Fitting a minibinder to a SecDF P1 head subdomain

A binding site built largely from strands poses a mixed chemical problem. Nonpolar side chains lie beside charged ones and exposed backbone groups, so a partner must cover the former without depriving the latter of hydrogen bonds. The target here, a SecDF P1 head subdomain domain-containing protein from Bacteroidales, presents such a site to a 64-residue minibinder.

Target sequence: MKTIYLILSICCTLLANGANKQDANGWYFITDSRTNAFDPSPIVTVADFEMLRIDSLLNTENTMTYVLTGKVKAGKIKTWADATEKATGKQIGFLYNGKIITAPQVNMKIENGNFLISSPELIEDREKILTIFEQLKKEMK

Starting binder sequence: MSIEEQMEEVKRELKEKFGVNAVAFDLGEAQPNVDFDDDEGSEEKREFLRLYLEYMRLYKKLKQ

Backbone model:
Amino acid sequence: MKTIYLILSICCTLLANGANKQDANGWYFITDSRTNAFDPSPIVTVADFEMLRIDSLLNTENTMTYVLTGKVKAGKIKTWADATEKATGKQIGFLYNGKIITAPQVNMKIENGNFLISSPELIEDREKILTIFEQLKKEMK
Amino acid sequence: MSIEEQMEEVKRELKEKFGVNAVAFDLGEAQPNVDFDDDEGSEEKREFLRLYLEYMRLYKKLKQ
Repeated sequence: MKTIYLILSICCTLLANGANKQDANGWYFITDSRTNAFDPSPIVTVADFEMLRIDSLLNTENTMTYVLTGKVKAGKIKTWADATEKATGKQIGFLYNGKIITAPQVNMKIENGNFLISSPELIEDREKILTIFEQLKKEMK
Repeated sequence: MSIEEQMEEVKRELKEKFGVNAVAFDLGEAQPNVDFDDDEGSEEKREFLRLYLEYMRLYKKLKQ
């Protein structure tokens, strides 16, 4: 008598799903705002992005500031709308290389597939924004 | 005006113009219902980004 299949069943149910590099870059539901814990089932991944752009504006202090703006593919617009409706009053997080780099609160259902990726730490860091942008563009298809 | 007063003004405009709930400290992390497709940006997109990035700038200065 062997119990190998019982052990394998237990191992499968105990898989750790914390932030790690194996999770695809993309948007996830945040489950704990204090720790940025997230549901590992992605809302959308970078492969679902139709457009990604760096938008920039010169601020009132003559310093250039930056944000990533984007849009999901047409086939994911309903997915995005449903997820943002479910998350209204809660947070979603953008996972980049195993780390949640921004976790915005959703204020309303978003029906046009649009999103932005930014934080106070990113808006003046041109090199970091460019690095993120170039990696995500490579992952888009 | 103080940084806090400037931030309160920007929050008011974001709420009035775009319905963004400024109570969330994470306004820069809020996902607005604004069209970002336009290369030049519509007036709506540019005005939203102006307020959004200004709030982020003020928030960053307050934390310093």

All structures and binding effects described here are computational predictions, with no experimental measurement behind them.

The starting binder meets the target through a long loop and its second helix. The loop runs past target P104, I110 and N114, while the helix lies across target L57, L116 and I123, with the target's charged R53, D55, E61 and E124 nearby. Each mutant is made from and compared with the parent, meaning the best design so far.

For D38L, the prediction is an improvement in affinity over the parent. The aspartate in the binder's loop only grazes target R53, whereas leucine packs against target N114. Binder Q31 and N33 gain hydrogen bonds to the target backbone, although V34 and F36 give up some contacts. A side chain that is easier to remove from water may let the loop settle more favorably. D38L is carried forward.

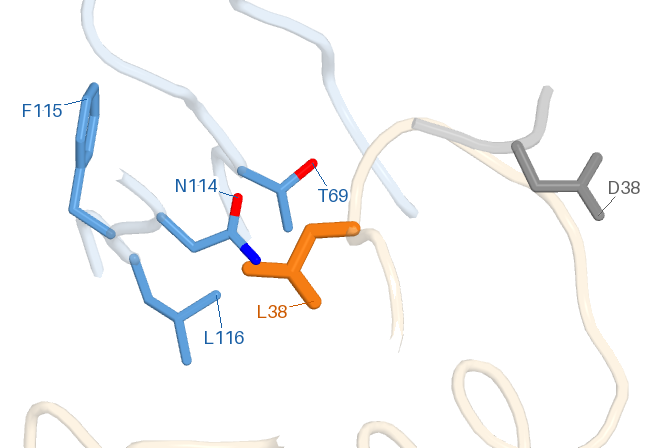
D38L near target T69, N114, F115 and L116, with the old binder laid onto the new pose, the old side chain gray, the new one orange and target residues blue. Here and below, any dashes link polar atoms that lie close in one sampled model; the discussion ignores those that don't recur across predictions.

M56Q probably makes no real difference to predicted affinity. The methionine in helix 2 rests against target S118, S119, P120 and I123. Glutamine keeps most of this packing and hydrogen bonds to S118 and the S119 backbone, while binder K60 loses its salt bridge to target E124. The gains and losses appear to balance, and the parent stays.

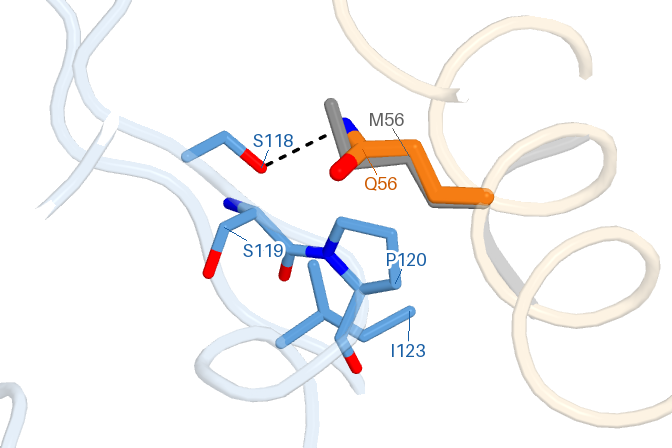
M56Q beside target S118, S119, P120 and I123.

The modelled interaction of A30M/L53Q loses strength against the parent. Loop position 30 hardly reaches the target with either side chain. In helix 2, L53 packs against target L57, T65, V67 and I123; glutamine adds a hydrogen bond to T65 but lets go of V67 and I123. Lost nonpolar packing is the likelier cause, although this double mutant cannot separate the two mutations.

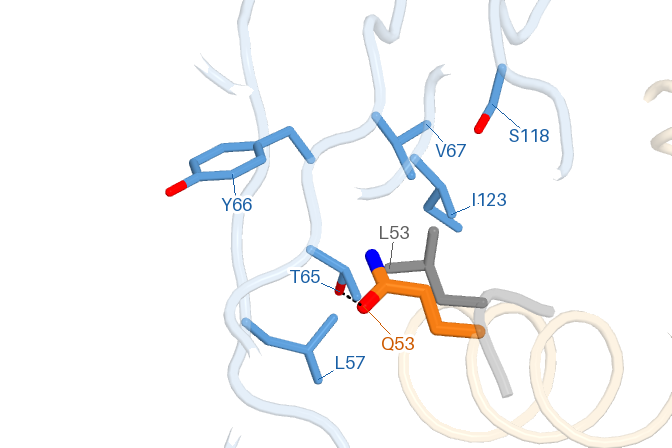
L53Q among target L57, T65, V67 and I123.

The binder bearing F36T is predicted to underperform the parent. In the loop, F36 makes a backbone hydrogen bond to target N114, while threonine simply packs there. Binder L38 also loses its contact with N114, and Q31 its contact with target W27. The aromatic residue may therefore help shape the loop for its neighbors.

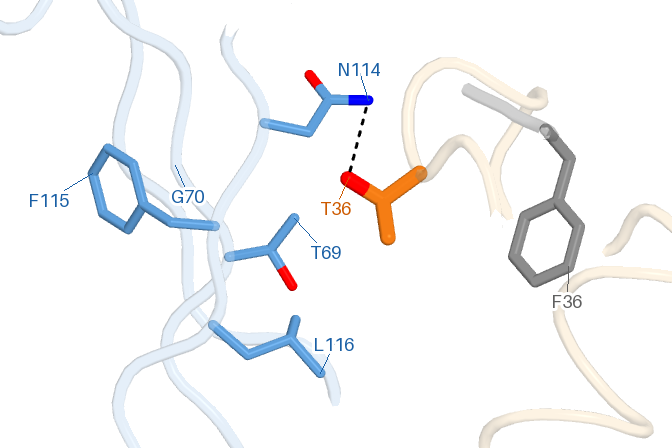
F36T near target T69, N114 and L116, with the old binder laid onto the new pose.

Following R46F/K60L, the target is expected to be bound about as well as by the parent. Both mutations lie in helix 2. Position 46 contacts target L57 as either arginine or phenylalanine. Leucine at 60 still meets target P120 but cannot form the salt bridge to E124, and binder L38 gains contact with target T69. These effects may be small or may cancel, and neither mutation is kept.

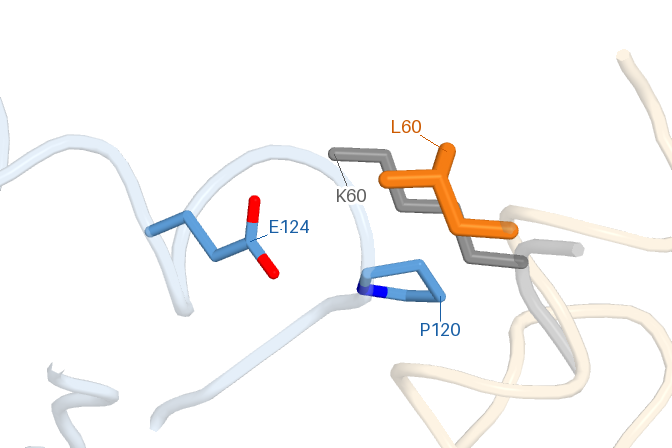
K60L beside target P120 and E124.

The Q31D mutant shows reduced binding in the prediction. From the loop, Q31 reaches target W27, I92, P104, F115 and L116, hydrogen bonds to the L116 backbone and pairs its own backbone with that of Q105. Aspartate exchanges all of this for contact with target N107. It is shorter, charged and unable to donate a side-chain hydrogen bond, which plausibly makes it a poor match for these largely nonpolar surroundings.

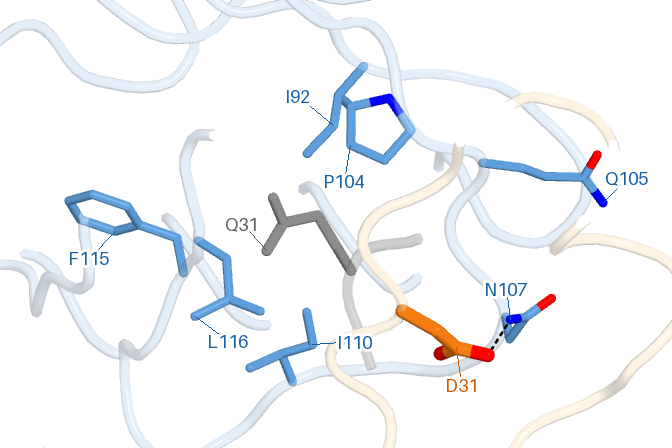
Q31D among target I92, P104, Q105, N107, F115 and L116.

For K45H/K60L, computed affinity declines from the parent. In helix 2, K45 forms a salt bridge with target D55, despite lying near the like-charged target R53. Histidine offers D55 only a hydrogen bond, and leucine at 60 again gives up the bridge to target E124. Since K60L is tolerated alongside R46F, suspicion falls on K45H or on losing both bridges together, but neither mutation is tested alone.

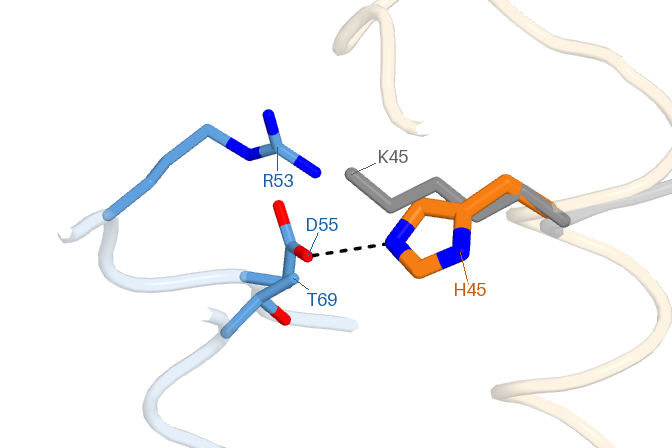
K45H beside target R53, D55 and T69.

L53Y reads as a large loss in predicted affinity. Tyrosine makes hydrogen bonds to the backbone of target D55 and S56 and still packs against L57, T65 and V67. However, it loses target I123, and binder L49 no longer meets V67. The new contacts do not explain so steep a fall; the ring may be too bulky for the space beneath the helix.

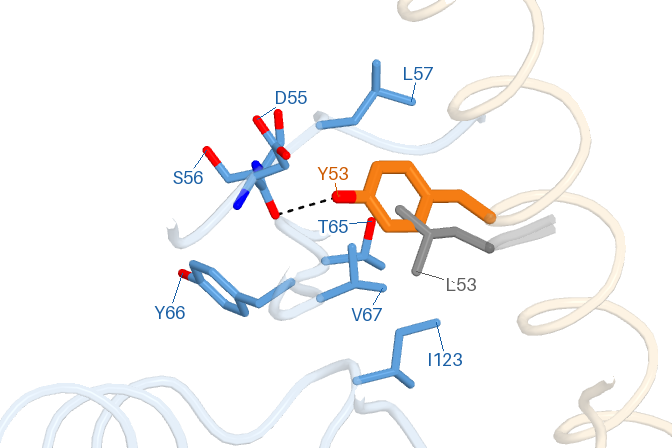
L53Y among target D55, S56, L57, T65, V67 and I123.

The modelled interaction of V23L keeps the strength of the parent. Both valine and leucine at this loop position merely brush target Q105. The additional carbon apparently finds little surface to bury, and valine is retained.

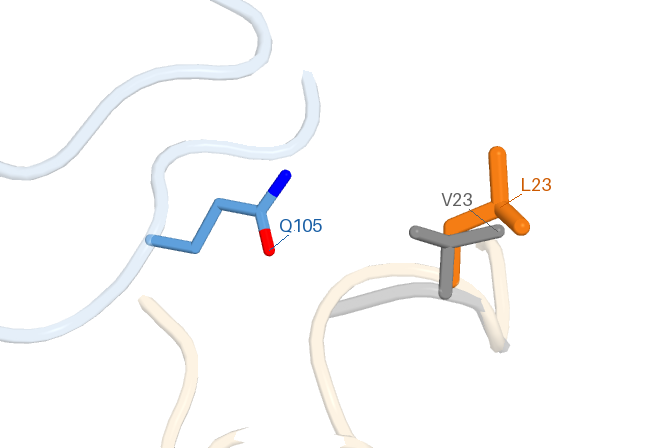
V23L near target Q105.

The binder bearing A30Q is predicted to perform like the parent. Alanine in the loop skims target P104 and Q105, and glutamine extends that faint contact to N107. Binder E29 gains a backbone hydrogen bond with Q105, without evident benefit. Position 30 seems peripheral, and the mutation is set aside.

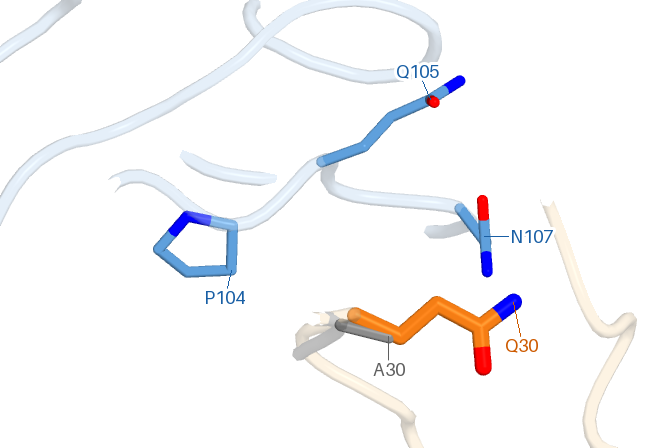
A30Q near target P104, Q105 and N107.

Following L53E, the target is expected to be bound less well than by the parent. Glutamate keeps contact with target L57, T65 and V67 and hydrogen bonds to T65, but it loses I123, while binder L49 loses V67. A hydrogen bond probably cannot repay both the lost packing and the cost of placing a charge among nonpolar side chains.

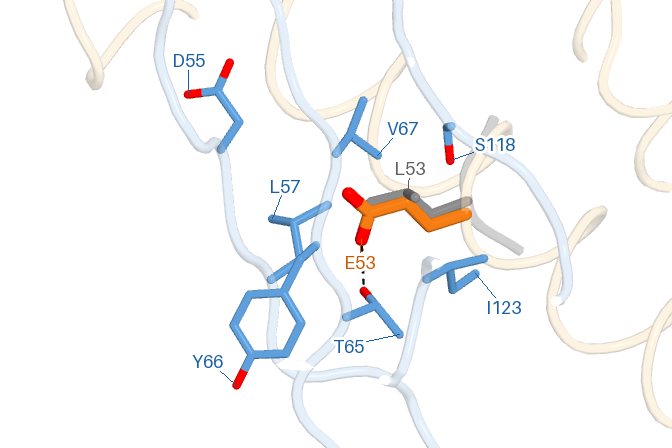
L53E among target L57, T65, V67 and I123.

The E29V/F36N mutant shows weaker predicted binding. In the loop, E29 hydrogen bonds to target T102 and the A103 backbone and packs against P104, S119 and P120, whereas valine hardly engages the target. Asparagine at 36 loses the backbone hydrogen bond to target N114, and binder Q31 loses its backbone pairing with target Q105. The loop seems to loosen, though the blame cannot be divided between the mutations.

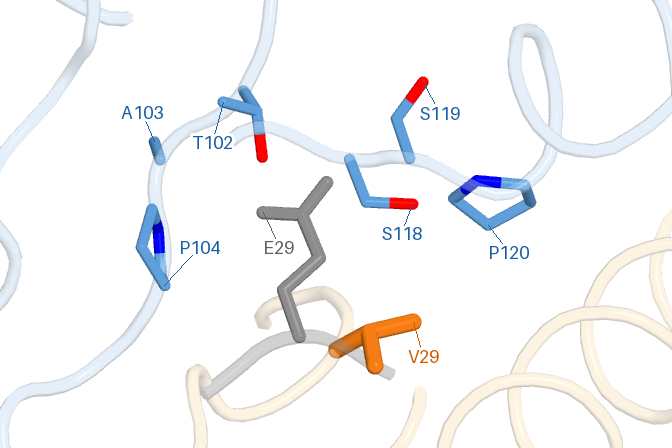
E29V near target T102, A103, P104, S119 and P120.

For F25T/E29M, computed affinity improves over the parent. Neither new loop residue does much directly. F25 has no lasting target contact and threonine only grazes target Q105 and P120, while methionine trades the hydrogen bonds of E29 for a light touch on target P104. Between them, however, binder L27 now packs against target A103 and makes backbone hydrogen bonds to T102 and A103. This rearrangement may outweigh binder Q31's lost contacts with target W27 and F115. The credit belongs to the pair, and both join D38L in the new parent.

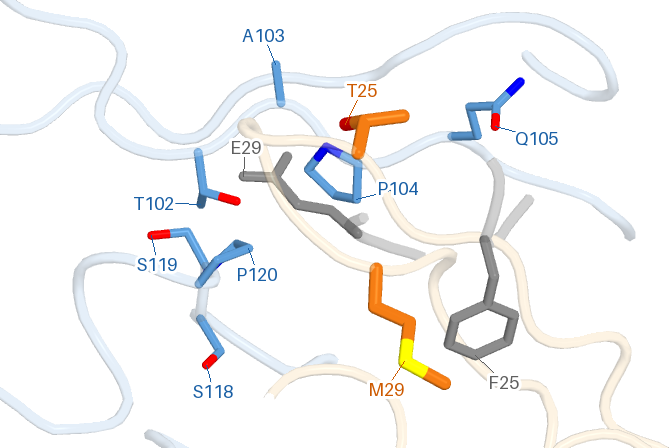
F25T/E29M near target T102, A103, P104, Q105 and P120.

L27D probably leaves predicted affinity where it is. Aspartate preserves leucine's backbone hydrogen bonds to target T102 and A103, along with the packing against A103. A loop residue that works mainly through its backbone can plausibly accept very different side chains. The parent keeps leucine.

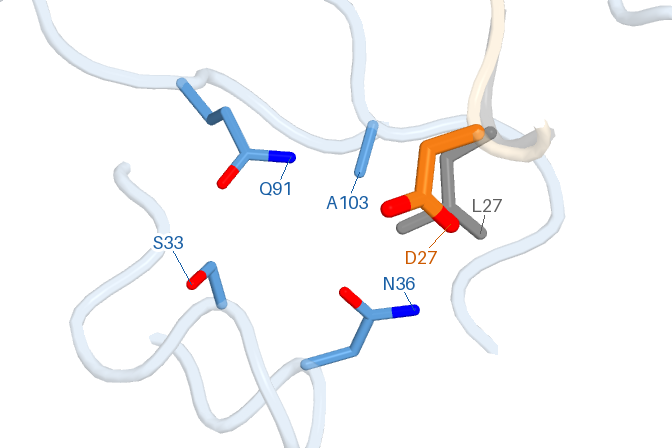
L27D near target S33, N36, Q91 and A103.

The modelled interaction of N33S is weaker than the parent's. Asparagine in the loop lies against target M108 and I110 and hydrogen bonds to the K109 backbone, while serine retains only the M108 contact. Serine is also polar, but it appears too short to reach the same partners.

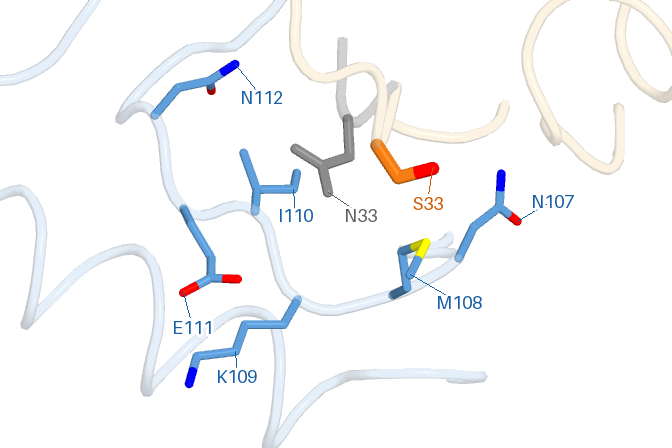
N33S beside target M108, K109 and I110.

The binder bearing L27K/V34F is predicted to match the parent. Lysine keeps the contacts of L27 and adds hydrogen bonds to target N36 and the backbone of target S33. Farther along the loop, phenylalanine keeps the backbone hydrogen bond from position 34 to target N112 and adds one to N114. Such bonds may do little more than replace those made with water. Neither mutation is carried forward.

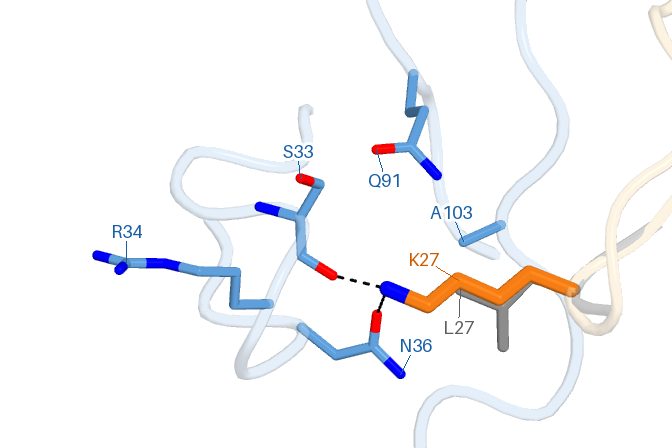
L27K near target S33, N36 and A103.

Following V23N, the target is expected to be held about as firmly as by the parent. Asparagine turns valine's slight contact with target Q105 into a hydrogen bond. Like V23L, this suggests that the position matters little at the edge of the interface, and the parent is unchanged.

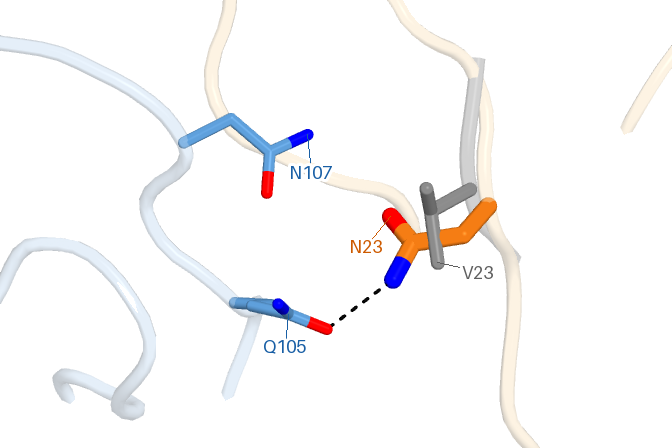
V23N near target Q105 and N107.

The L53Y mutant of the current parent shows greatly reduced binding in the prediction. Tyrosine here hydrogen bonds to the backbone of target D55 and V67, but again lacks leucine's contact with I123. Along the helix, binder L49 loses target L57 and M56 loses target S118. A large loss in two different parents supports the inference that the ring disturbs the seating of helix 2.

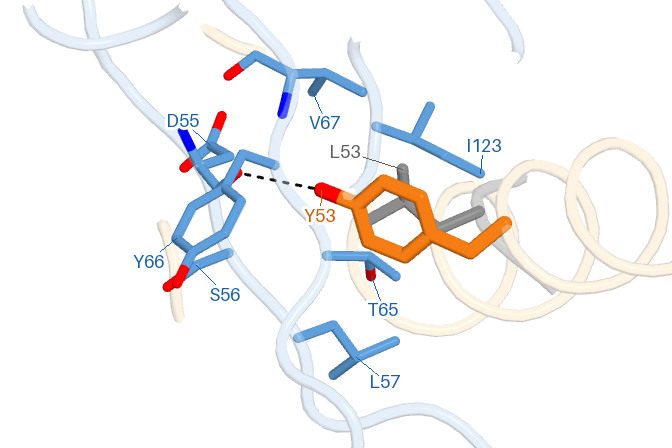
L53Y among target D55, L57, T65, Y66, V67 and I123.

For G41D, the prediction is a gain in affinity over the parent. The loop glycine makes no consistent contact, whereas aspartate forms a salt bridge with target R53. Binder L38 also gains packing against target T69, and F48 against target L116. The new carboxylate lies close to target D55, but the bridge and added packing apparently outweigh that repulsion. G41D is kept.

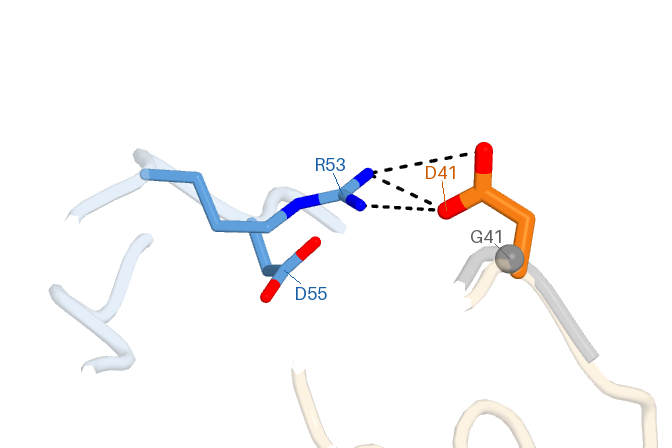
G41D beside target R53 and D55.

The best design of the series is thus F25T/E29M/D38L/G41D. It ranks far above the starting binder in predicted binding, and its interface is modelled with confidence.

Final binder sequence: MSIEEQMEEVKRELKEKFGVNAVATDLGMAQPNVDFDLDEDSEEKREFLRLYLEYMRLYKKLKQ

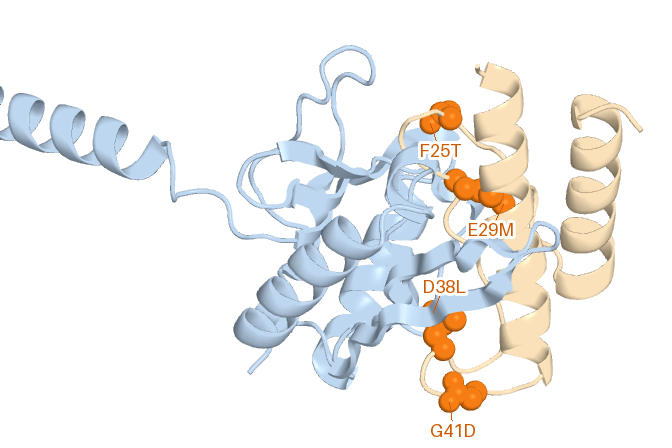
The final complex, with the target pale blue, the binder pale orange and the side chains that differ from the start shown as orange spheres.

Against this target, the predictions favor a helix with a closely fitted nonpolar face. Binder L49 and L53 cover target L57 and V67, F48 and Y52 cover target L116, and position 56 meets target P120 and I123 as either methionine or glutamine. Position 53 prefers leucine to every alternative tried: glutamine and glutamate are best avoided, and tyrosine most of all. Around this face, the favored design pairs binder D41 with target R53, K45 with target D55, R57 and K61 with target E61, and K60 with target E124, although that last bridge can be lost in some mutants without a predicted penalty.

In the binder's loop, the predictions favor glutamine at 31 and asparagine at 33, whose amides reach the target backbone, together with phenylalanine at 36 and leucine at 38. Mutants with smaller residues at 31, 33 or 36 all fare worse. Threonine at 25 and methionine at 29 are favored as a pair, probably because they let the backbone of residue 27 meet target T102 and A103. The side chains at binder positions 23, 27 and 30 allow more freedom, and adding hydrogen bonds around these margins brings no predicted gain.